Researcher: The target is acyl-coenzyme A thioesterase THEM4 from Chloroflexota.

Target sequence: MEKTTYQQPNSRYCFVCGVQNSFGLQLKFYDNGIDKVWTEYVIPEHFQGYPGVAHGGVIAAMLDEVCSRTAMIADSEHFMMTAKLDIKYRCPVPVGHPLNITGRLTKARDKILQAEGHIYLNEDTIAAQASVTLVDIPESTLDESKLEELGWEVISD

Starting minibinder: GPYGPDYEEEVANNPELLELAKKSKAFQAMVAGGDDSDEAMDLLGKLPPFEIVFIIQSKSVYDRLNQ

Co-folded model of the target and the binder:
Amino acid sequence: MEKTTYQQPNSRYCFVCGVQNSFGLQLKFYDNGIDKVWTEYVIPEHFQGYPGVAHGGVIAAMLDEVCSRTAMIADSEHFMMTAKLDIKYRCPVPVGHPLNITGRLTKARDKILQAEGHIYLNEDTIAAQASVTLVDIPESTLDESKLEELGWEVISD
Amino acid sequence: GPYGPDYEEEVANNPELLELAKKSKAFQAMVAGGDDSDEAMDLLGKLPPFEIVFIIQSKSVYDRLNQ
């Protein structure tokens, strides 16, 4: 029987997925091998904007990352840059509240992808959502030494 | 992702850049069928990465000007 949940690699120092970045989110991401990426998070107080509410920049970082990772379902080293990130902030995201963060690949072509992201407060409430256009990075952006510094590997629990 | 050039301010301030973008068949497909239509995506997918970004961001400027 084939496995239906796959863990994606993490970097060393990224604000969102960097496992050695003690000032970041340190998120781990999973995909279904087809078109969906997800993670879970509880936003701590030190990432608040107004008291008790997550900073909108943290929301944007999570949506950007989860959508970008839809490119990695087929190839975990398919690095892309974000050409356009459209976010709708629908309601406040409380700190201390468990979140489900999802990305879905909607269209793919050779050098460009479209993805949609959602942050759920619960099964019935979308607090924020994004439409993301992703474009391949130029080959000069991640040379061999920068790829080694990235530290791109799957992190066991 | 973490990187991408930001052409929007330059395009907004330089009408000749927007006119250049409008000549692209990918841009025209985005106007005709939507930014993520199958035709637009097919045409965008064949371009060099920074040209894709330029066209996409030029279309955003175009949309704001035509609201």
């Amino acid at each position: 029987m084939e496995k239906t949940t796959y863990q994606q690699p993490n970097s060393r120092y990224c604000f969102v997925c960097g496992v050695q970045n003690s000032f970041g989110l340190q998120l781990k991401f999973y995909d279904n091998g087809i078109d969906k990426v997800w993670t879970e998070y509880v936003i701590p107080e030190h990432f608040q904007g107004y008291p008790g509410v997550a900073h909108g920049g943290v929301i944007a970082a999570m949506l950007d990352e989860v959508c970008s990772r839809t490119a990695m379902i087929a190839d975990s080293e398919h690095f892309m840059m974000t050409a356009k990130l459209d976010i709708k902030y629908r309601c406040p995201v409380p700190v201390g509240h468990p979140l489900n963060i999802t990305g879905r690949l909607t269209k793919a072509r050779d050098k460009i992808l479209q993805a949609e992201g959602h942050i759920y407060l619960n099964e019935d409430t979308i607090a924020a959502q994004a439409s993301v256009t992703l474009v391949d990075i130029p080959e000069s952006t991640l040379d061999e030494s920068k790829l080694e510094e990235l530290g791109w590997e799957v992190i066991s629990d | 992702g973490p990187y991408g050039p930001d052409y929007e301010e330059e395009v907004a301030n330089n009408p000749e850049l927007l006119e250049l973008a409008k000549k692209s068949k990918a841009f025209q497909a985005m106007v005709a069928g939507g930014d993520d239509s199958d035709e637009a995506m097919d045409l965008l997918g064949k371009l060099p990465p920074f040209e894709i970004v330029f066209i996409i961001q030029s279309k955003s400027v175009y949309d704001r000007l035509n609201q």

Modeller: Everything said here about structures and binding comes from computed predictions, not measurements.

Researcher: Can you tell me whether mutating the binder with D35N and I52Y weakens binding?

Modeller: Yes, predicted binding is far weaker. The binder's loop residue Asp35 forms a salt bridge with target Lys84, while Ile52, in its fifth helix, rests against target Lys111 and Val135. Asparagine removes the charge and tyrosine adds bulk. Either could matter, but the variant has no reliable pose to inspect.

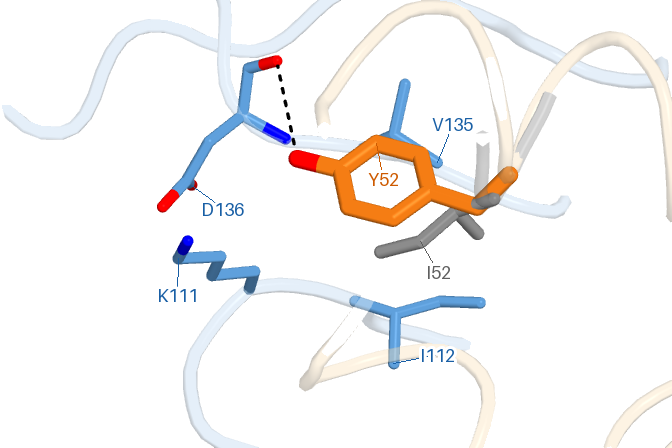
I52Y near target Lys111, Ile112, Val135 and Asp136, with the old side chain gray, the new one orange and target residues blue. The close-ups each come from a single predicted structure, whose polar contacts are dashed; a bond that most other predictions lack is treated as absent in the text.

Researcher: Is the variant with I52V and I56V worse at binding than the starting design?

Modeller: Yes, far worse in the prediction. Binder Ile56, a helical turn beyond Ile52, lies against target Lys84 and Thr133. Each valine is one carbon smaller, which may loosen the packing, though the complex is too uncertain to show how.

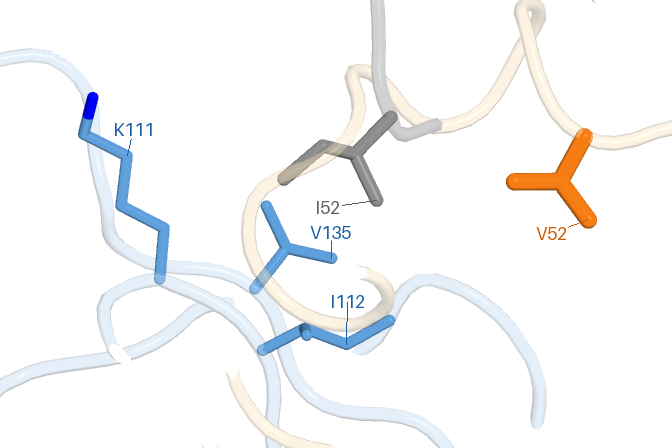
I52V laid onto the earlier design's pose, near target Lys111, Ile112 and Val135.

Researcher: Do P5Y, L47G and I52V leave binding intact?

Modeller: No, they are predicted to impair it severely, leaving no dependable pose. The binder's loop residues Pro5 and Leu47 only graze target Met81 and Lys111, respectively. Shortening Ile52 is again a suspect, but removing proline and adding glycine could also loosen those loops.

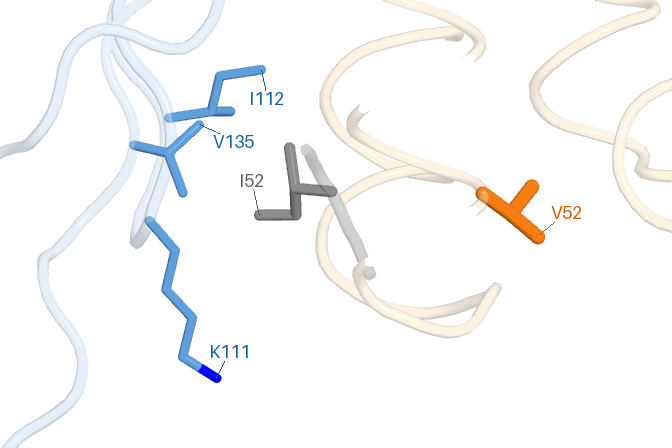
I52V placed on the earlier design's pose, beside target Lys111, Ile112 and Val135.

Researcher: Which word fits binding with L47K and I52F, stronger or weaker?

Modeller: Much weaker, as modelled, with no trustworthy placement. Binder Lys47 would bring positive charge near target Lys111, and Phe52 puts a ring where isoleucine fits. Both larger and smaller replacements for Ile52 accompany large losses, suggesting a close fit, although it never changes alone.

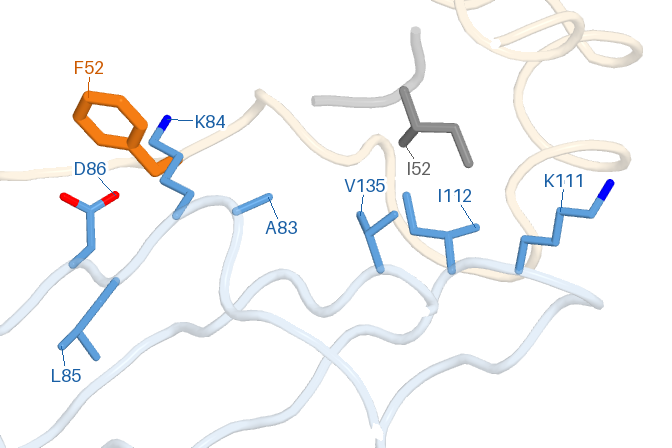
I52F laid onto the earlier design's pose, with target residues including Lys84, Lys111, Ile112 and Val135.

Researcher: Would D38S with L44I make this a weaker binder?

Modeller: Yes, far weaker by prediction. In the binder's fourth helix, Asp38 forms salt bridges with target Lys107 and Arg109, and Leu44 meets target Ile112. Serine cannot pair charges, and isoleucine branches closer to the backbone. No convincing pose emerges, so the starting design remains the best design so far.

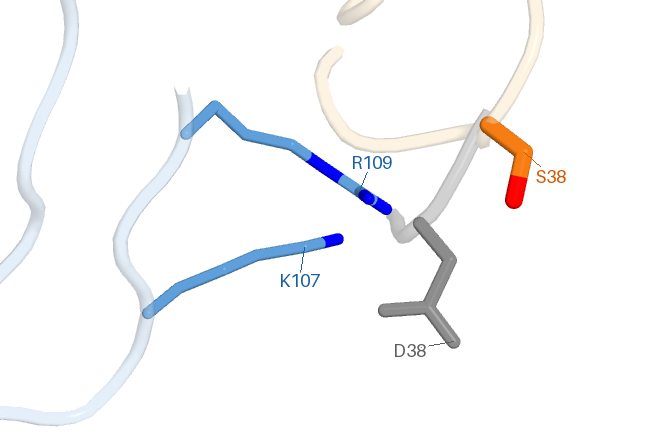
D38S beside target Lys107 and Arg109.

Researcher: Does a variant with Y3K and G4A bind worse than that design?

Modeller: No, it is predicted to bind better and becomes the best design so far. In the binder's N-terminal loop, Lys3 only brushes target Met81 and Thr82, as tyrosine does. Gly4 hardly reaches Met81, whereas Ala4 packs against target Met81 and Ala83 and makes a backbone-to-backbone hydrogen bond with Thr82. Binder Pro2 and Pro5 also settle against Met81. Alanine may steady the loop along this target strand, though this step doesn't separate the mutations.

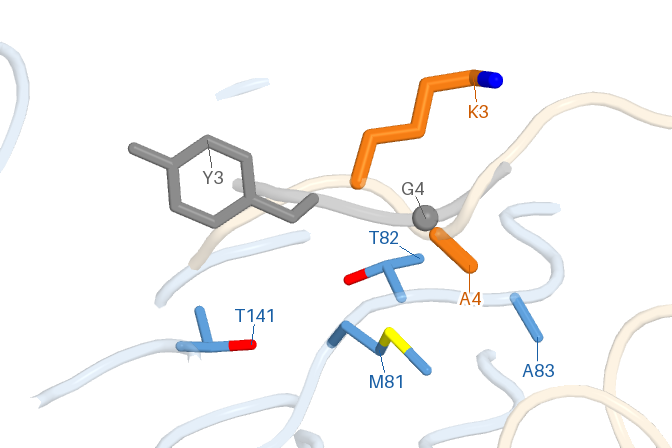
G4A and Y3K near target Met81, Thr82 and Ala83.

Researcher: Does binding survive M41L and L44A intact?

Modeller: No, computed binding declines. Binder Met41 stretches from the fourth helix across target Lys107, Arg109, Ile112, Leu113 and Gln114; leucine loses Leu113. Binder Ala44 scarcely reaches Ile112, and Phe50 leaves target Met81. Despite new contacts with target Arg109 and Lys111, the shorter side chains probably cover this surface less well.

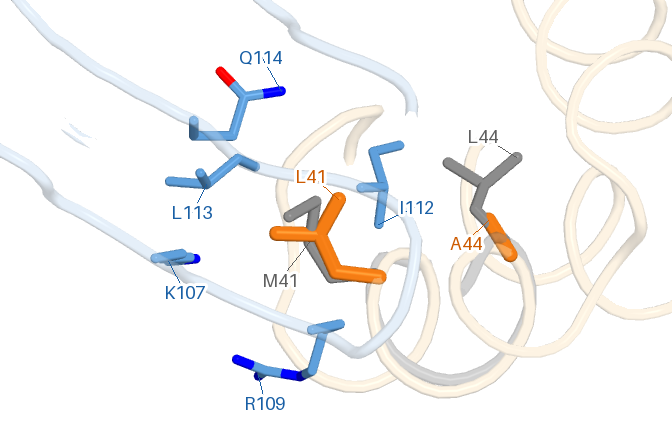
M41L and L44A against target Lys107, Arg109, Ile112, Leu113 and Gln114.

Researcher: Stronger or weaker with D38E and L44F?

Modeller: Weaker, the prediction says. Binder Glu38 keeps the salt bridges to target Lys107 and Arg109, and Phe44 still meets target Ile112. Binder Asp36 even gains a salt bridge to Lys107. However, binder Pro5, Met41 and Pro49 lose packing on target Met81, Leu113 and Lys111, respectively, so the larger side chains may shift the fit.

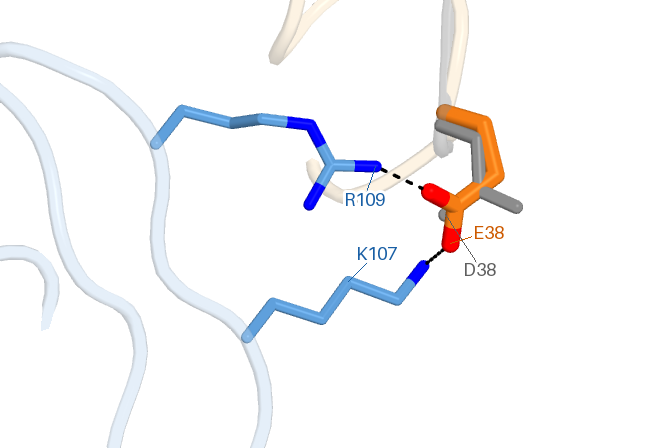
D38E beside target Lys107 and Arg109.

Researcher: I wonder whether D36F and F50Q weaken binding.

Modeller: They do, according to the model. In a binder loop, Phe36 keeps aspartate's backbone hydrogen bond to target Lys107 and its packing on Gln114, and adds Thr133. But Phe50, in the binder's fifth helix, covers target Met81 and Pro138, while polar Gln50 holds no lasting contact. Binder Ile56 also loses target Lys84. Giving up that hydrophobic cover is a plausible cost.

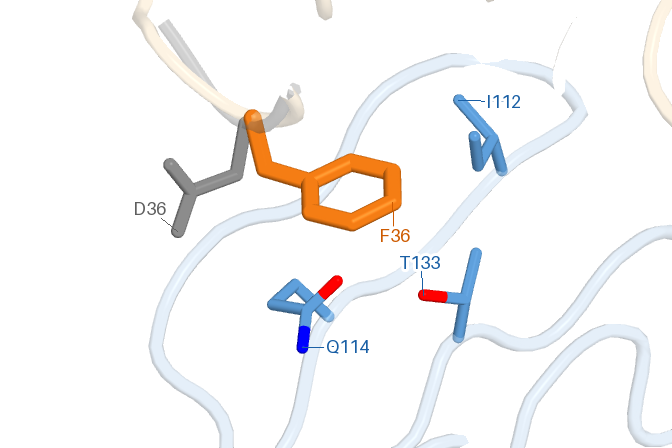
D36F near target Ile112, Gln114 and Thr133.

Researcher: Is the G45A, P49E variant worse than the best design so far?

Modeller: No, its predicted binding is better, and both mutations carry forward. Binder Ala45, like glycine, only skims the target from Arg109 to Ile112, but alanine generally favors a helix. Early in the fifth helix, Glu49 retains proline's contacts with target Lys111 and Asp136 and adds Val135. Binder Leu47 gains a backbone hydrogen bond to Lys111, and Val53 and Ile56 gain packing on target Ala83 and Thr133, though Pro5 leaves Met81. Both helices may be better seated.

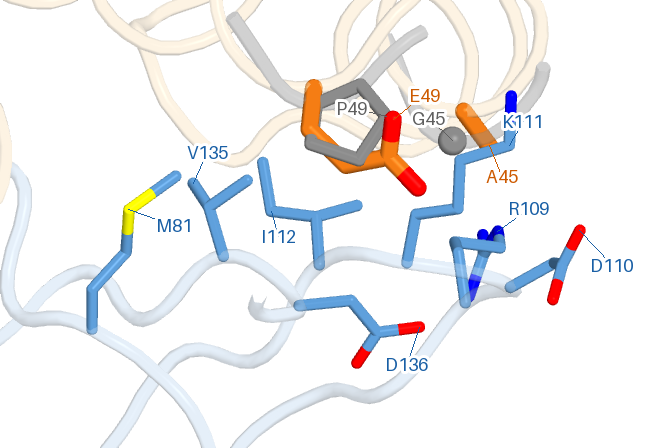
P49E and G45A with target residues including Arg109, Lys111, Val135 and Asp136.

Researcher: Do K25P and L65R preserve binding?

Modeller: Yes, predicted binding is essentially untouched. These positions, in the binder's third and fifth helices, make no sustained target contact before or after. Neither mutation is kept.

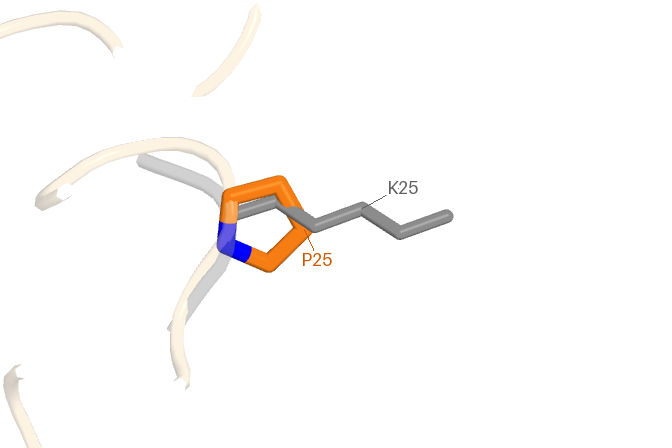
K25P, with no target residue close enough to be drawn.

Researcher: Would you call binding with K3Y, V53I and Q57E stronger or weaker?

Modeller: Far weaker, as computed. Binder Tyr3 gains packing on target Asp64 and Thr82. In the fifth helix, however, Ile53 trades target Ala83 for Met81 while keeping Val135, and Glu57 loses glutamine's hydrogen bond to the Ala83 backbone. Glutamate cannot donate such a bond. Binder Phe50 loses target Met81 and Pro138, Ile56 loses Lys84, and Glu49 sits near the like-charged target Asp136. The helix seems to be displaced.

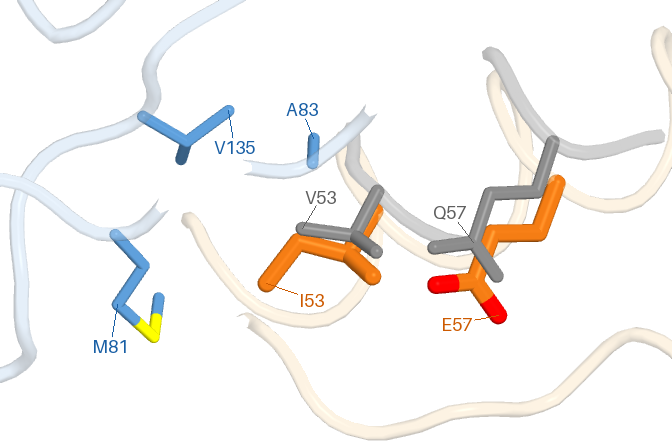
V53I and Q57E near target Met81, Ala83 and Val135.

Researcher: Might L20R, I56V and S58A make it a weaker binder?

Modeller: Stronger, in fact, by prediction, making this the best design so far. Binder Val56 keeps isoleucine's packing on target Lys84 and Thr133, while Ser60 loses its hydrogen bond to Lys84. Positions 20 and 58, in the binder's second and fifth helices, have no steady target contact either way. The contacts don't explain the gain, but valine is evidently acceptable at 56 here, which casts more suspicion on I52V in the second step.

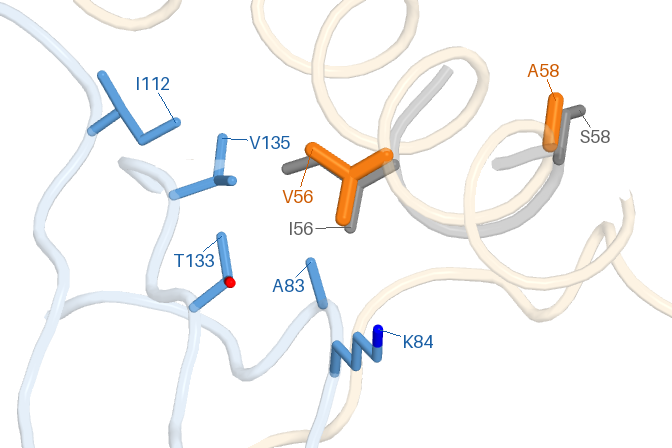
I56V and S58A with target residues including Ala83, Lys84 and Thr133.

Researcher: Is the P2Q, K46E variant a worse binder than that?

Modeller: No, the predictions are comparable, and neither mutation is retained. Binder Gln2 keeps proline's packing on target Met81 and backbone pairing with Thr82, which needs no particular side chain. At the end of the fourth helix, Glu46 only grazes target Lys111, as lysine does. A new backbone hydrogen bond from binder Gly1 to target Glu65 brings no clear benefit.

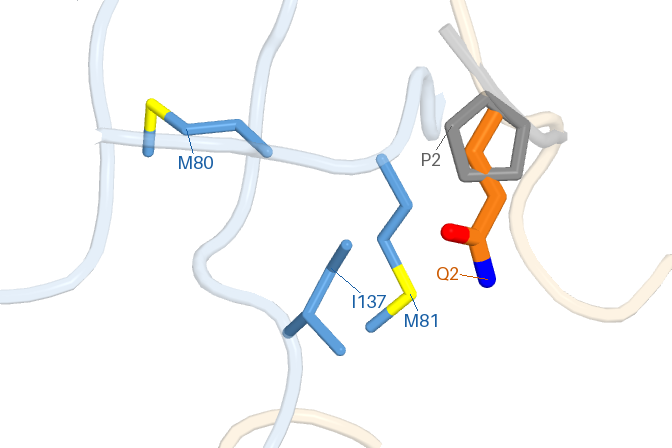
P2Q near target Met80, Met81 and Ile137.

Researcher: Is binding intact with A4N and D36Y?

Modeller: No, the model predicts a large loss. Binder Asn4 still touches target Met81 and Ala83, but a side-chain hydrogen bond to the Thr82 backbone replaces the backbone pairing. Binder Tyr36 keeps aspartate's contacts and adds a hydrogen bond to target Thr133, while Phe50 loses Met81. Disturbed strand pairing may contribute, though the tyrosine could too.

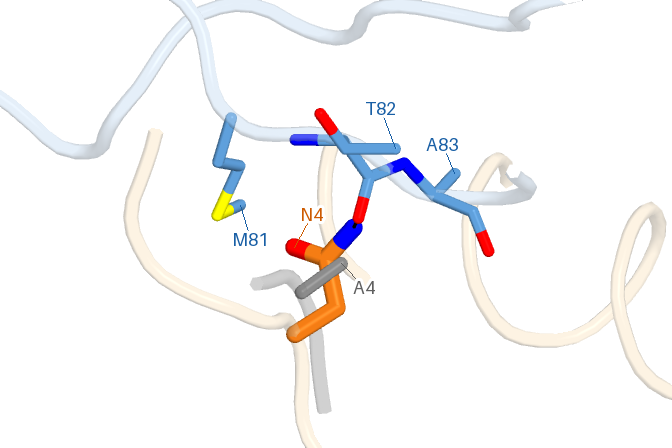
A4N beside target Met81, Thr82 and Ala83.

Researcher: For E49P with V56I, is the word stronger or weaker?

Modeller: Weaker, as predicted for this return to two starting residues. Binder Pro49 keeps target Lys111 and Pro138 but loses Val135 and Asp136. Binder Ile56 adds target Ala83 to Lys84 and Thr133, and binder Ala45 and Ser60 gain hydrogen bonds to Lys111 and Lys84. These apparently don't make up for glutamate's longer reach, although neither mutation is isolated.

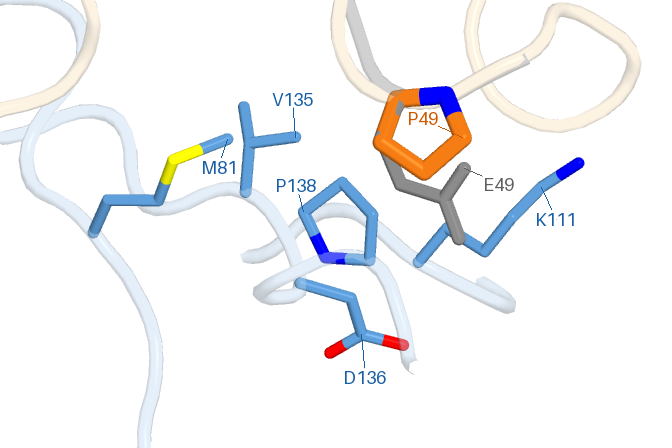
E49P with target Met81, Lys111, Val135, Asp136 and Pro138.

Researcher: Could you say whether K3F, D36W and V56S weaken binding?

Modeller: Yes, greatly, in the prediction. Binder Phe3 gains packing on target Asp64 and Thr82, and Trp36 adds Thr133 to aspartate's contacts. But small, polar Ser56 loses hold of target Lys84 and Thr133, and binder Met41 loses Gln114. The missing packing may outweigh the gains, or the rings themselves may fit poorly.

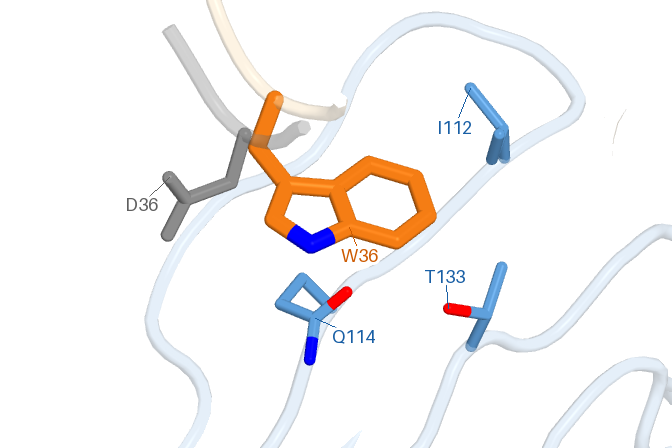
D36W near target Ile112, Gln114 and Thr133.

Researcher: Which design is best overall?

Modeller: The one carrying Y3K, G4A, L20R, G45A, P49E, I56V and S58A. It is predicted to bind far better than the starting design, with a confidently modelled interface.

Final sequence: GPKAPDYEEEVANNPELLERAKKSKAFQAMVAGGDDSDEAMDLLAKLPEFEIVFIVQAKSVYDRLNQ

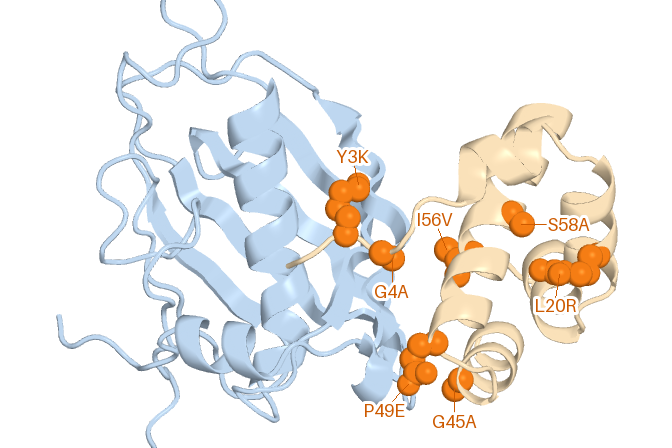
The whole final complex, with the target pale blue, the binder pale orange and side chains that differ from the start as orange spheres.

Researcher: What does this target want from a binder?

Modeller: The predictions favor an N-terminal loop that pairs its backbone with target Thr82, with small Ala4 against Met81 and Ala83. From the binder's fourth helix, they favor acidic Asp38 facing target Lys107 and Arg109, Asp42 facing Arg109, and long, nonpolar Met41 and Leu44 over Ile112.

In the fifth helix, they favor Glu49 reaching across target Lys111 and Val135, aromatic Phe50 on Met81 and Pro138, and Ile52 and Val53 on Val135. They also favor a branched, nonpolar residue at 56 against target Lys84 and Thr133, and Gln57 donating a hydrogen bond to the Ala83 backbone.

Variants fare worse when they replace binder Leu44 or Ile52, put polar residues at 4, 50 or 56, or introduce aromatic rings at 3 or 36, even when those rings add contacts. Every step combines mutations, so these preferences remain inferences.